# Minibinder design against a ChsH2 C-terminal OB-fold domain-containing protein from Pseudomonadota

Target sequence: MKMSETKATLLKAPFELSYKYKRSSGPIMSQVFEGLAKKKILGSKSKANKVYAPAAEYDPHTREALTELIEVGPGGIIESWSWVHQPSNHHLIQTPFAFALIKLDGADTAMLHMISDCEKSDLAIGNRVKAVWSETPTESIADIQHFILDI

Starting binder: SALDEFKDLIEEAADELDDSEEGLAEFQSMASNALKYFEIMGVDEEDIEKAREIAYKALKEYAN

Predicted complex (target, then binder):
Amino acid sequence: MKMSETKATLLKAPFELSYKYKRSSGPIMSQVFEGLAKKKILGSKSKANKVYAPAAEYDPHTREALTELIEVGPGGIIESWSWVHQPSNHHLIQTPFAFALIKLDGADTAMLHMISDCEKSDLAIGNRVKAVWSETPTESIADIQHFILDI
Amino acid sequence: SALDEFKDLIEEAADELDDSEEGLAEFQSMASNALKYFEIMGVDEEDIEKAREIAYKALKEYAN
């Protein structure tokens, strides 16, 4: 029926998440990464005026290519968080931190990043955060080193 | 572990979105970003594959 076809169409998107990562930059993502190296966060805006941050090359709902970029952040609010008490990866921060979904100022969606240099008890939904930039930019999302509380 | 907290956050996000085409599209955008961020953090390939499976499973369960 109509609903089952809609769900079948949307289920195909998860298979794209299961493909191995291949660095492939379209024109939007190239500008987003260049912006990150210059301490500028860009989201992409749909024809329905929804601002995706992180930027998407395609509208997840309509699959149409997105072409309009808009600056967001670099501040935002915590929408949800999960505390990492004992990091287990040698290439990650080795002190406790939070994974957080952060809604950047001007964005309609949330992005995953870490919040560091804080206590677990200081985290609350709606609290403000701000980006801390890496000193050695690589034109990637890691150019935001982490977020910190901005109280 | 970091993978456990990643899973919890992804699953919480799925629970908070409405059961609509717009909600699913928003979850897909967030999940794609979260997976890409986790991969960039420099974890080994095994953890990257686990994170990918976590995001895929959550999206599949949300759609069902």

Every structure and outcome described here was computed, not measured.

## Tyr37 to Glu, Arg52 to Asn

This design was inferior to the starting binder by the score, and no reliable binding mode emerged. The binder's Tyr37, in helix 2, had rested against target Leu112, His113 and Ile141, and its Arg52, in helix 3, against target Tyr19. A carboxylate probably suited the largely nonpolar first site poorly, though either mutation could have been responsible.

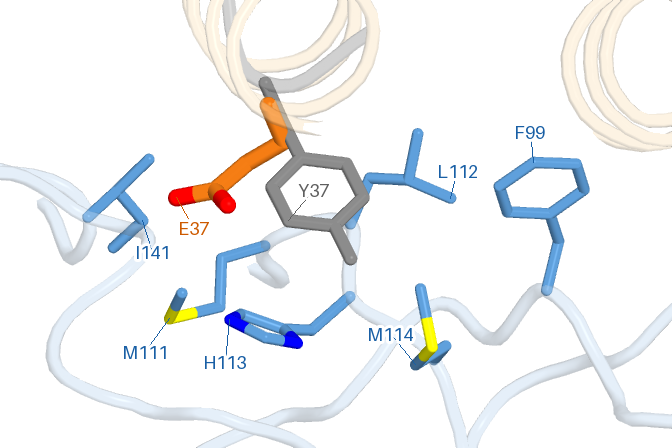
Tyr37 to Glu, overlaid on the earlier pose, with the old side chain gray, the new one orange and target residues including Leu112, His113 and Ile141 blue. Here and below, any dashes link polar atoms that lie close in one sampled model; only those that persist from model to model count as bonds in the text.

## Ser29 to Ile

Predicted affinity increased, and this design became the incumbent. Ser29, in helix 2, had lacked a consistent partner, whereas isoleucine reached target Tyr52, Pro54 and Ala56. Covering that nonpolar patch apparently outweighed a lost contact between binder Ile40 and target Ile141.

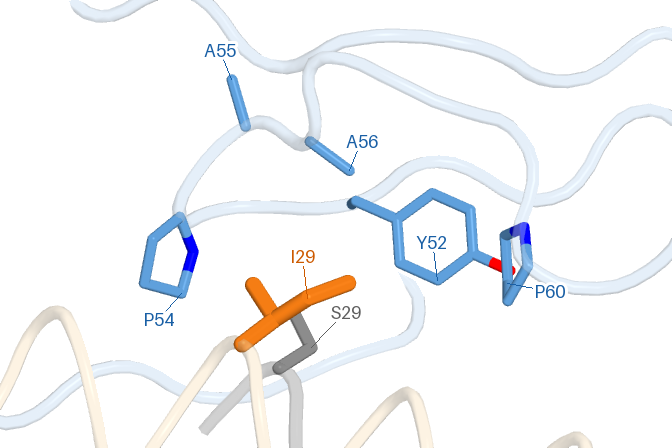
Ser29 to Ile beside target Tyr52, Pro54 and Ala56.

## Glu39 to Phe, Arg52 to Lys

The modelled interaction became much weaker, and its geometry was uncertain. Neither binder residue had held a steady target contact in the incumbent, so the contacts did not explain the result.

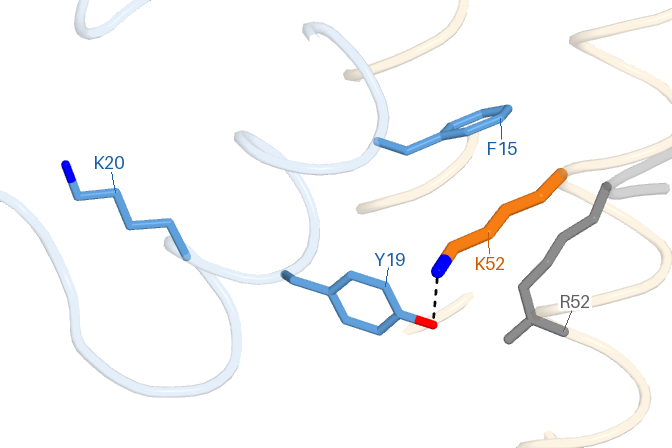
Arg52 to Lys near target Phe15, Tyr19 and Lys20.

## Glu5 to Pro, Tyr37 to Leu

Far superior by the score, this design took over as the incumbent. In helix 1, Pro5 lay against target Ser82, Trp83 and Val84 as glutamate had, and hydrogen-bonded to Ser82 through its backbone. Leu37 retained target His113 and Ile141, gave up Phe99 and Leu112, and added Ala142. Proline may have stiffened the start of the helix and leucine may have fitted more snugly, but their contributions were not separated.

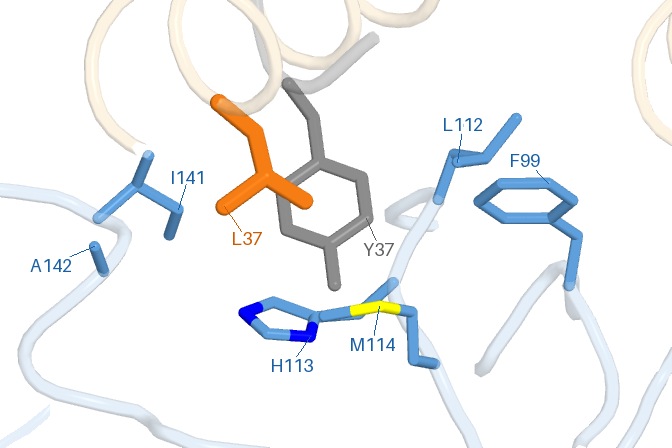
Tyr37 to Leu among target Leu112, His113, Ile141 and Ala142.

## Leu9 to Gln

The mutation was predicted to be harmful. Leu9, in helix 1, had nestled against target strand residues including Trp81, Phe99, Ala100 and Leu101. Glutamine hydrogen-bonded to target Ser80, Ser82 and the Trp81 backbone but lost Ala100 and Leu101, while binder Pro5 lost its hydrogen bond. The new polar contacts seemingly did not repay the lost hydrophobic packing.

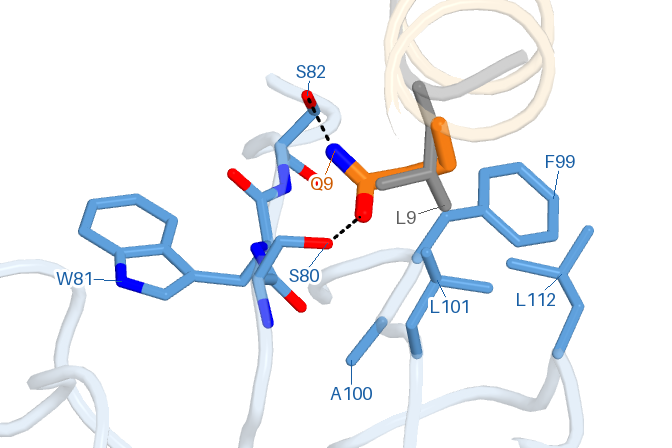
Leu9 to Gln beside target Ser80, Trp81, Ser82 and Phe99.

## Gln28 to Tyr, Ile29 to Val

Predicted affinity decreased sharply. In helix 2, Gln28 had touched target Leu11 and Phe15 and hydrogen-bonded to the Leu11 backbone. Tyrosine bonded to the target's Pro14 backbone instead, and Val29 still reached Pro54. The bulky ring may have nudged the helix, since binder Glu21 lost its salt bridge to target Arg63.

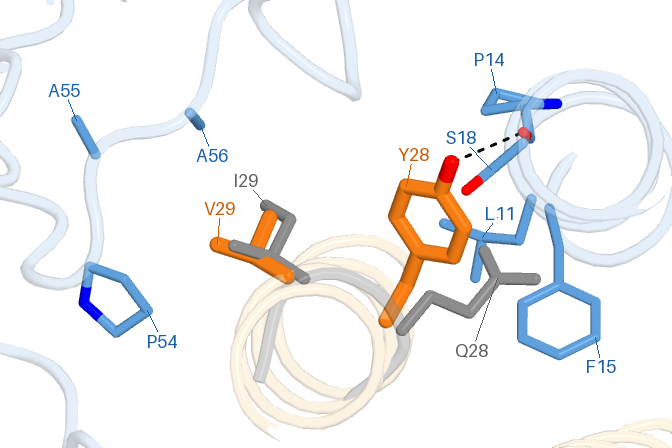
Gln28 to Tyr and Ile29 to Val with target Leu11, Pro14, Phe15 and Pro54.

## Leu37 to Asn

This mutation was predicted to be very harmful, leaving the binder without a dependable placement. A short polar amide was probably a poor substitute for leucine against target His113, Ile141 and Ala142.

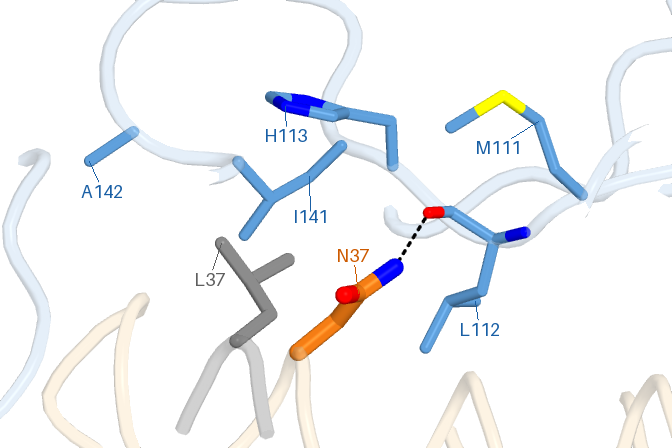
Leu37 to Asn near target His113, Ile141 and Ala142.

## Leu37 to Lys, Leu59 to Trp

The design was far inferior by the score, and the binder shifted on the target. Lys37 kept target Ile141 and hydrogen-bonded to the Ile144 backbone, but lost His113 and Ala142. In helix 3, Trp59 failed to maintain leucine's contact with target Leu11. Lost nonpolar packing at either site could have accounted for the drop.

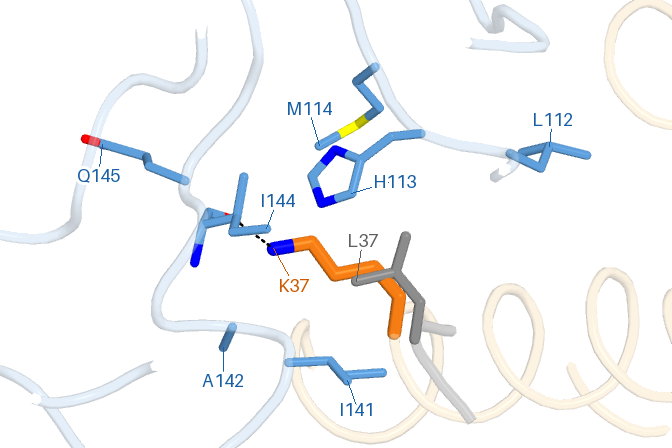
Leu37 to Lys near target His113, Ile141, Ala142 and Ile144.

## Leu9 to Asp, Glu39 to Arg

The modelled interaction weakened greatly, with no trustworthy pose. Aspartate brought a charge to leucine's hydrophobic site by target Phe99 and Leu101. Arginine, in helix 2, replaced a glutamate that had formed a salt bridge with target Lys22. Both were plausible causes.

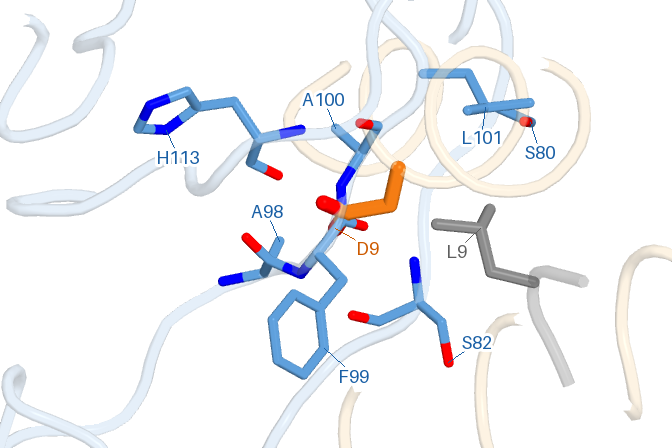
Leu9 to Asp, overlaid on the earlier pose, near target Phe99, Ala100 and Leu101.

## Pro5 to Leu

Predicted affinity fell steeply, and the binder's position became uncertain. Leucine is nonpolar too, so proline's compact, rigid ring, rather than hydrophobicity alone, probably suited the target strand at Ser82, Trp83 and Val84.

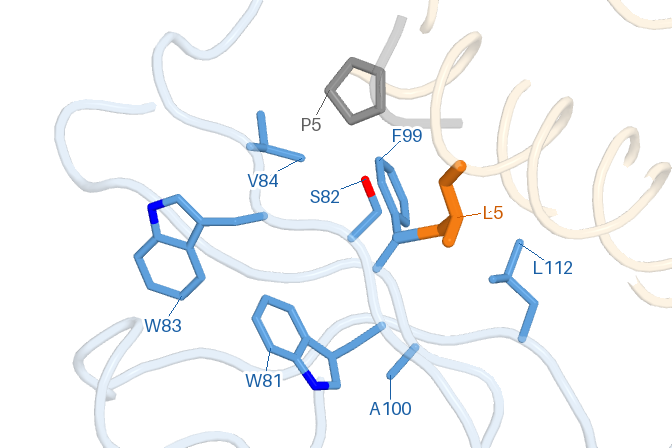
Pro5 to Leu beside target Ser82, Trp83 and Val84.

## Phe6 to Ile, Glu26 to Asn

Together these mutations were predicted to be very harmful. Ile6, in helix 1, retained target Phe99 but lost the aromatic ring's contact with Leu112. Neutral Asn26, in helix 2, only grazed target Lys50, where glutamate had formed a salt bridge. Either loss may have mattered.

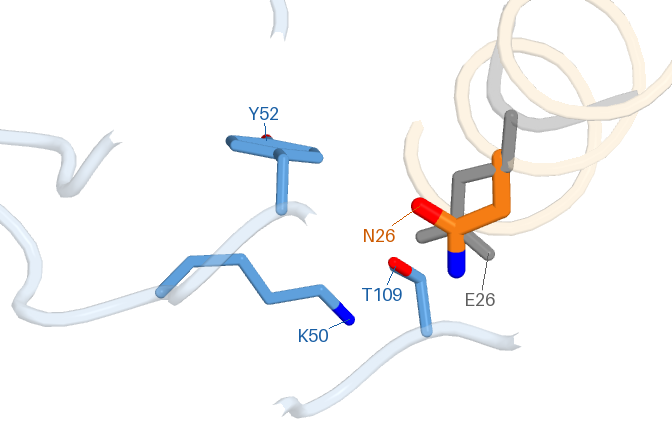
Glu26 to Asn near target Lys50, Tyr52 and Thr109.

## Met30 to Phe, Leu35 to Phe

By the score this design was far inferior, and it lacked a convincing pose. In helix 2, Met30 had lain against target Leu101 and Leu112, and Leu35 against target Phe15 and Tyr19. One or both rigid rings may have been too bulky.

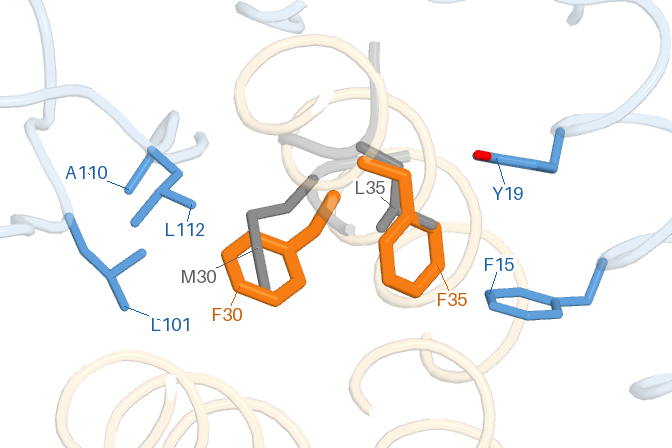
Met30 to Phe and Leu35 to Phe with target Phe15, Tyr19, Leu101 and Leu112.

## Glu22 to Arg, Ile29 to Ser

The modelled interaction grew much weaker, and the binding mode could not be trusted. Glu22, in helix 2, had formed a salt bridge with target Lys50 and hydrogen bonds with Tyr52 and His61, so arginine probably met repulsion. Ser29 also undid the earlier gain at target Pro54.

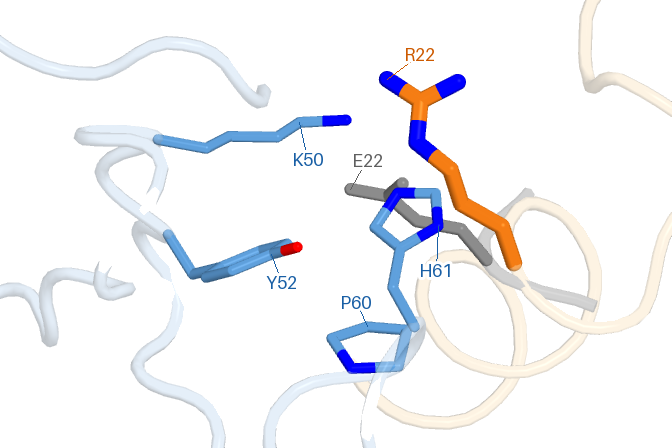
Glu22 to Arg near target Lys50, Tyr52 and His61.

## Leu9 to Ile, Tyr56 to Glu

Predicted affinity increased substantially, making this design the incumbent. Ile9 kept target Trp81, Phe99, Ala100 and Leu101 while releasing Ser80 and Leu112. In helix 3, Glu56 touched target Phe15, whereas tyrosine had touched Lys12. Binder Phe38 also gained target Leu92, and the binder's Gly42 backbone hydrogen-bonded to target His91. The binder may have seated better overall, though neither mutation was tested alone.

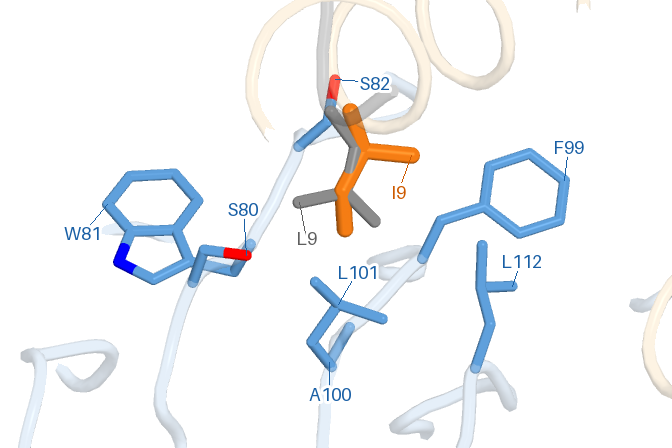
Leu9 to Ile among target Trp81, Phe99, Ala100 and Leu101.

## Ser20 to Asn, Ala25 to Asn

The pair was predicted to be strongly harmful. Binder loop position 20 had no consistent partner before or after. Asn25, in helix 2, kept alanine's contact with target Pro60 and added a hydrogen bond to its backbone, but the contacts with target His91 and Leu92 disappeared. The larger side chain may have tilted the binder.

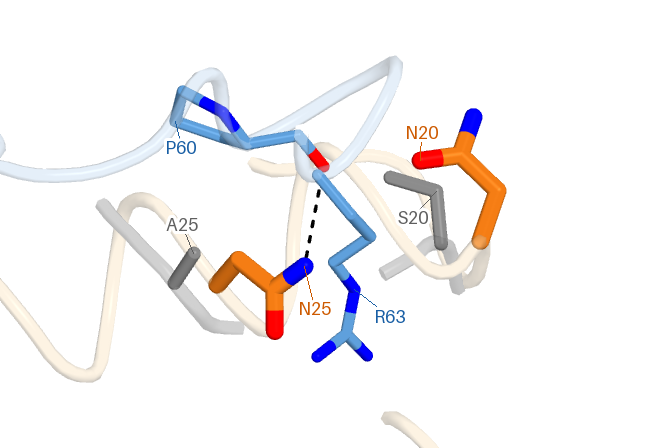
Ala25 to Asn and Ser20 to Asn, with target Pro60 and Arg63.

## Gln28 to Tyr, Lys36 to Glu

Predicted affinity decreased markedly. Gln28 had touched target Pro14, and tyrosine hydrogen-bonded to the backbone of both Pro14 and Phe15. Binder position 36, in helix 2, was marginal to the interface either way. Binder Asn33 lost target Ile141, and binder Phe38 lost target Leu92. Tyr28 was a likely culprit, having featured in two setbacks, but was never isolated.

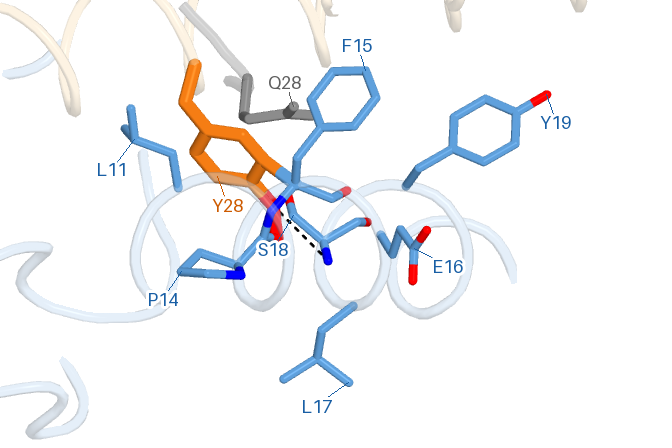
Gln28 to Tyr beside target Leu11, Pro14 and Phe15.

## Glu26 to Leu, Leu35 to Ile

The modelled interaction became far weaker, and the binder moved. Leu26 touched target Tyr52, Pro60 and Thr109 but could not replace the salt bridge to Lys50, which binder Glu22 also stopped packing against. Neither residue at binder position 35 held a steady contact, so the lost charge was the likelier cause.

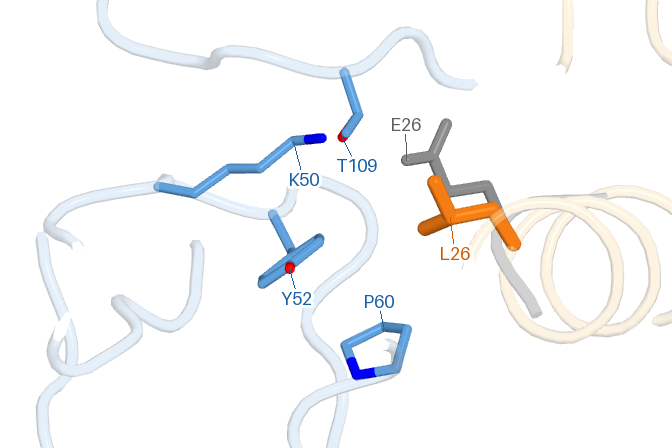
Glu26 to Leu near target Lys50, Tyr52, Pro60 and Thr109.

## The final design

The best design carried Glu5 to Pro, Leu9 to Ile, Ser29 to Ile, Tyr37 to Leu and Tyr56 to Glu. It was far superior to the starting binder by the score, with a confidently predicted interface.

Final binder: SALDPFKDIIEEAADELDDSEEGLAEFQIMASNALKLFEIMGVDEEDIEKAREIAEKALKEYAN

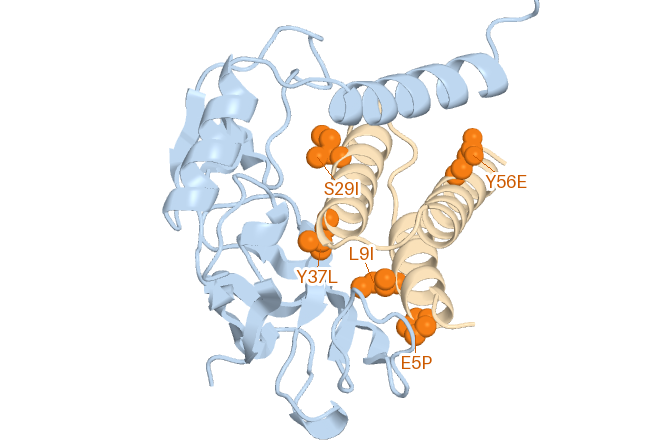
The final complex, with the target pale blue, the binder pale orange and side chains that differ from the start as orange spheres.

## What the predictions favored

The predictions favored aliphatic binder residues at three sites: Ile9 against target Trp81, Phe99 and Leu101; Ile29 against target Pro54 and Ala56; and Leu37 against target His113, Ile141 and Ala142. They also favored compact Pro5 beside target Ser82 to Val84. The best design kept Phe6 and Met30 on the target's nonpolar strands, and acidic Glu22 and Glu26 at target Lys50, although the evidence for these came from paired mutations.

Changes to avoid were polar or charged replacements at binder positions 9, 29 and 37, leucine at 5 and, less certainly, extra bulk at 25, 28 or 30 and loss of the acids facing target Lys50. New hydrogen bonds did not rescue designs that gave up nonpolar packing.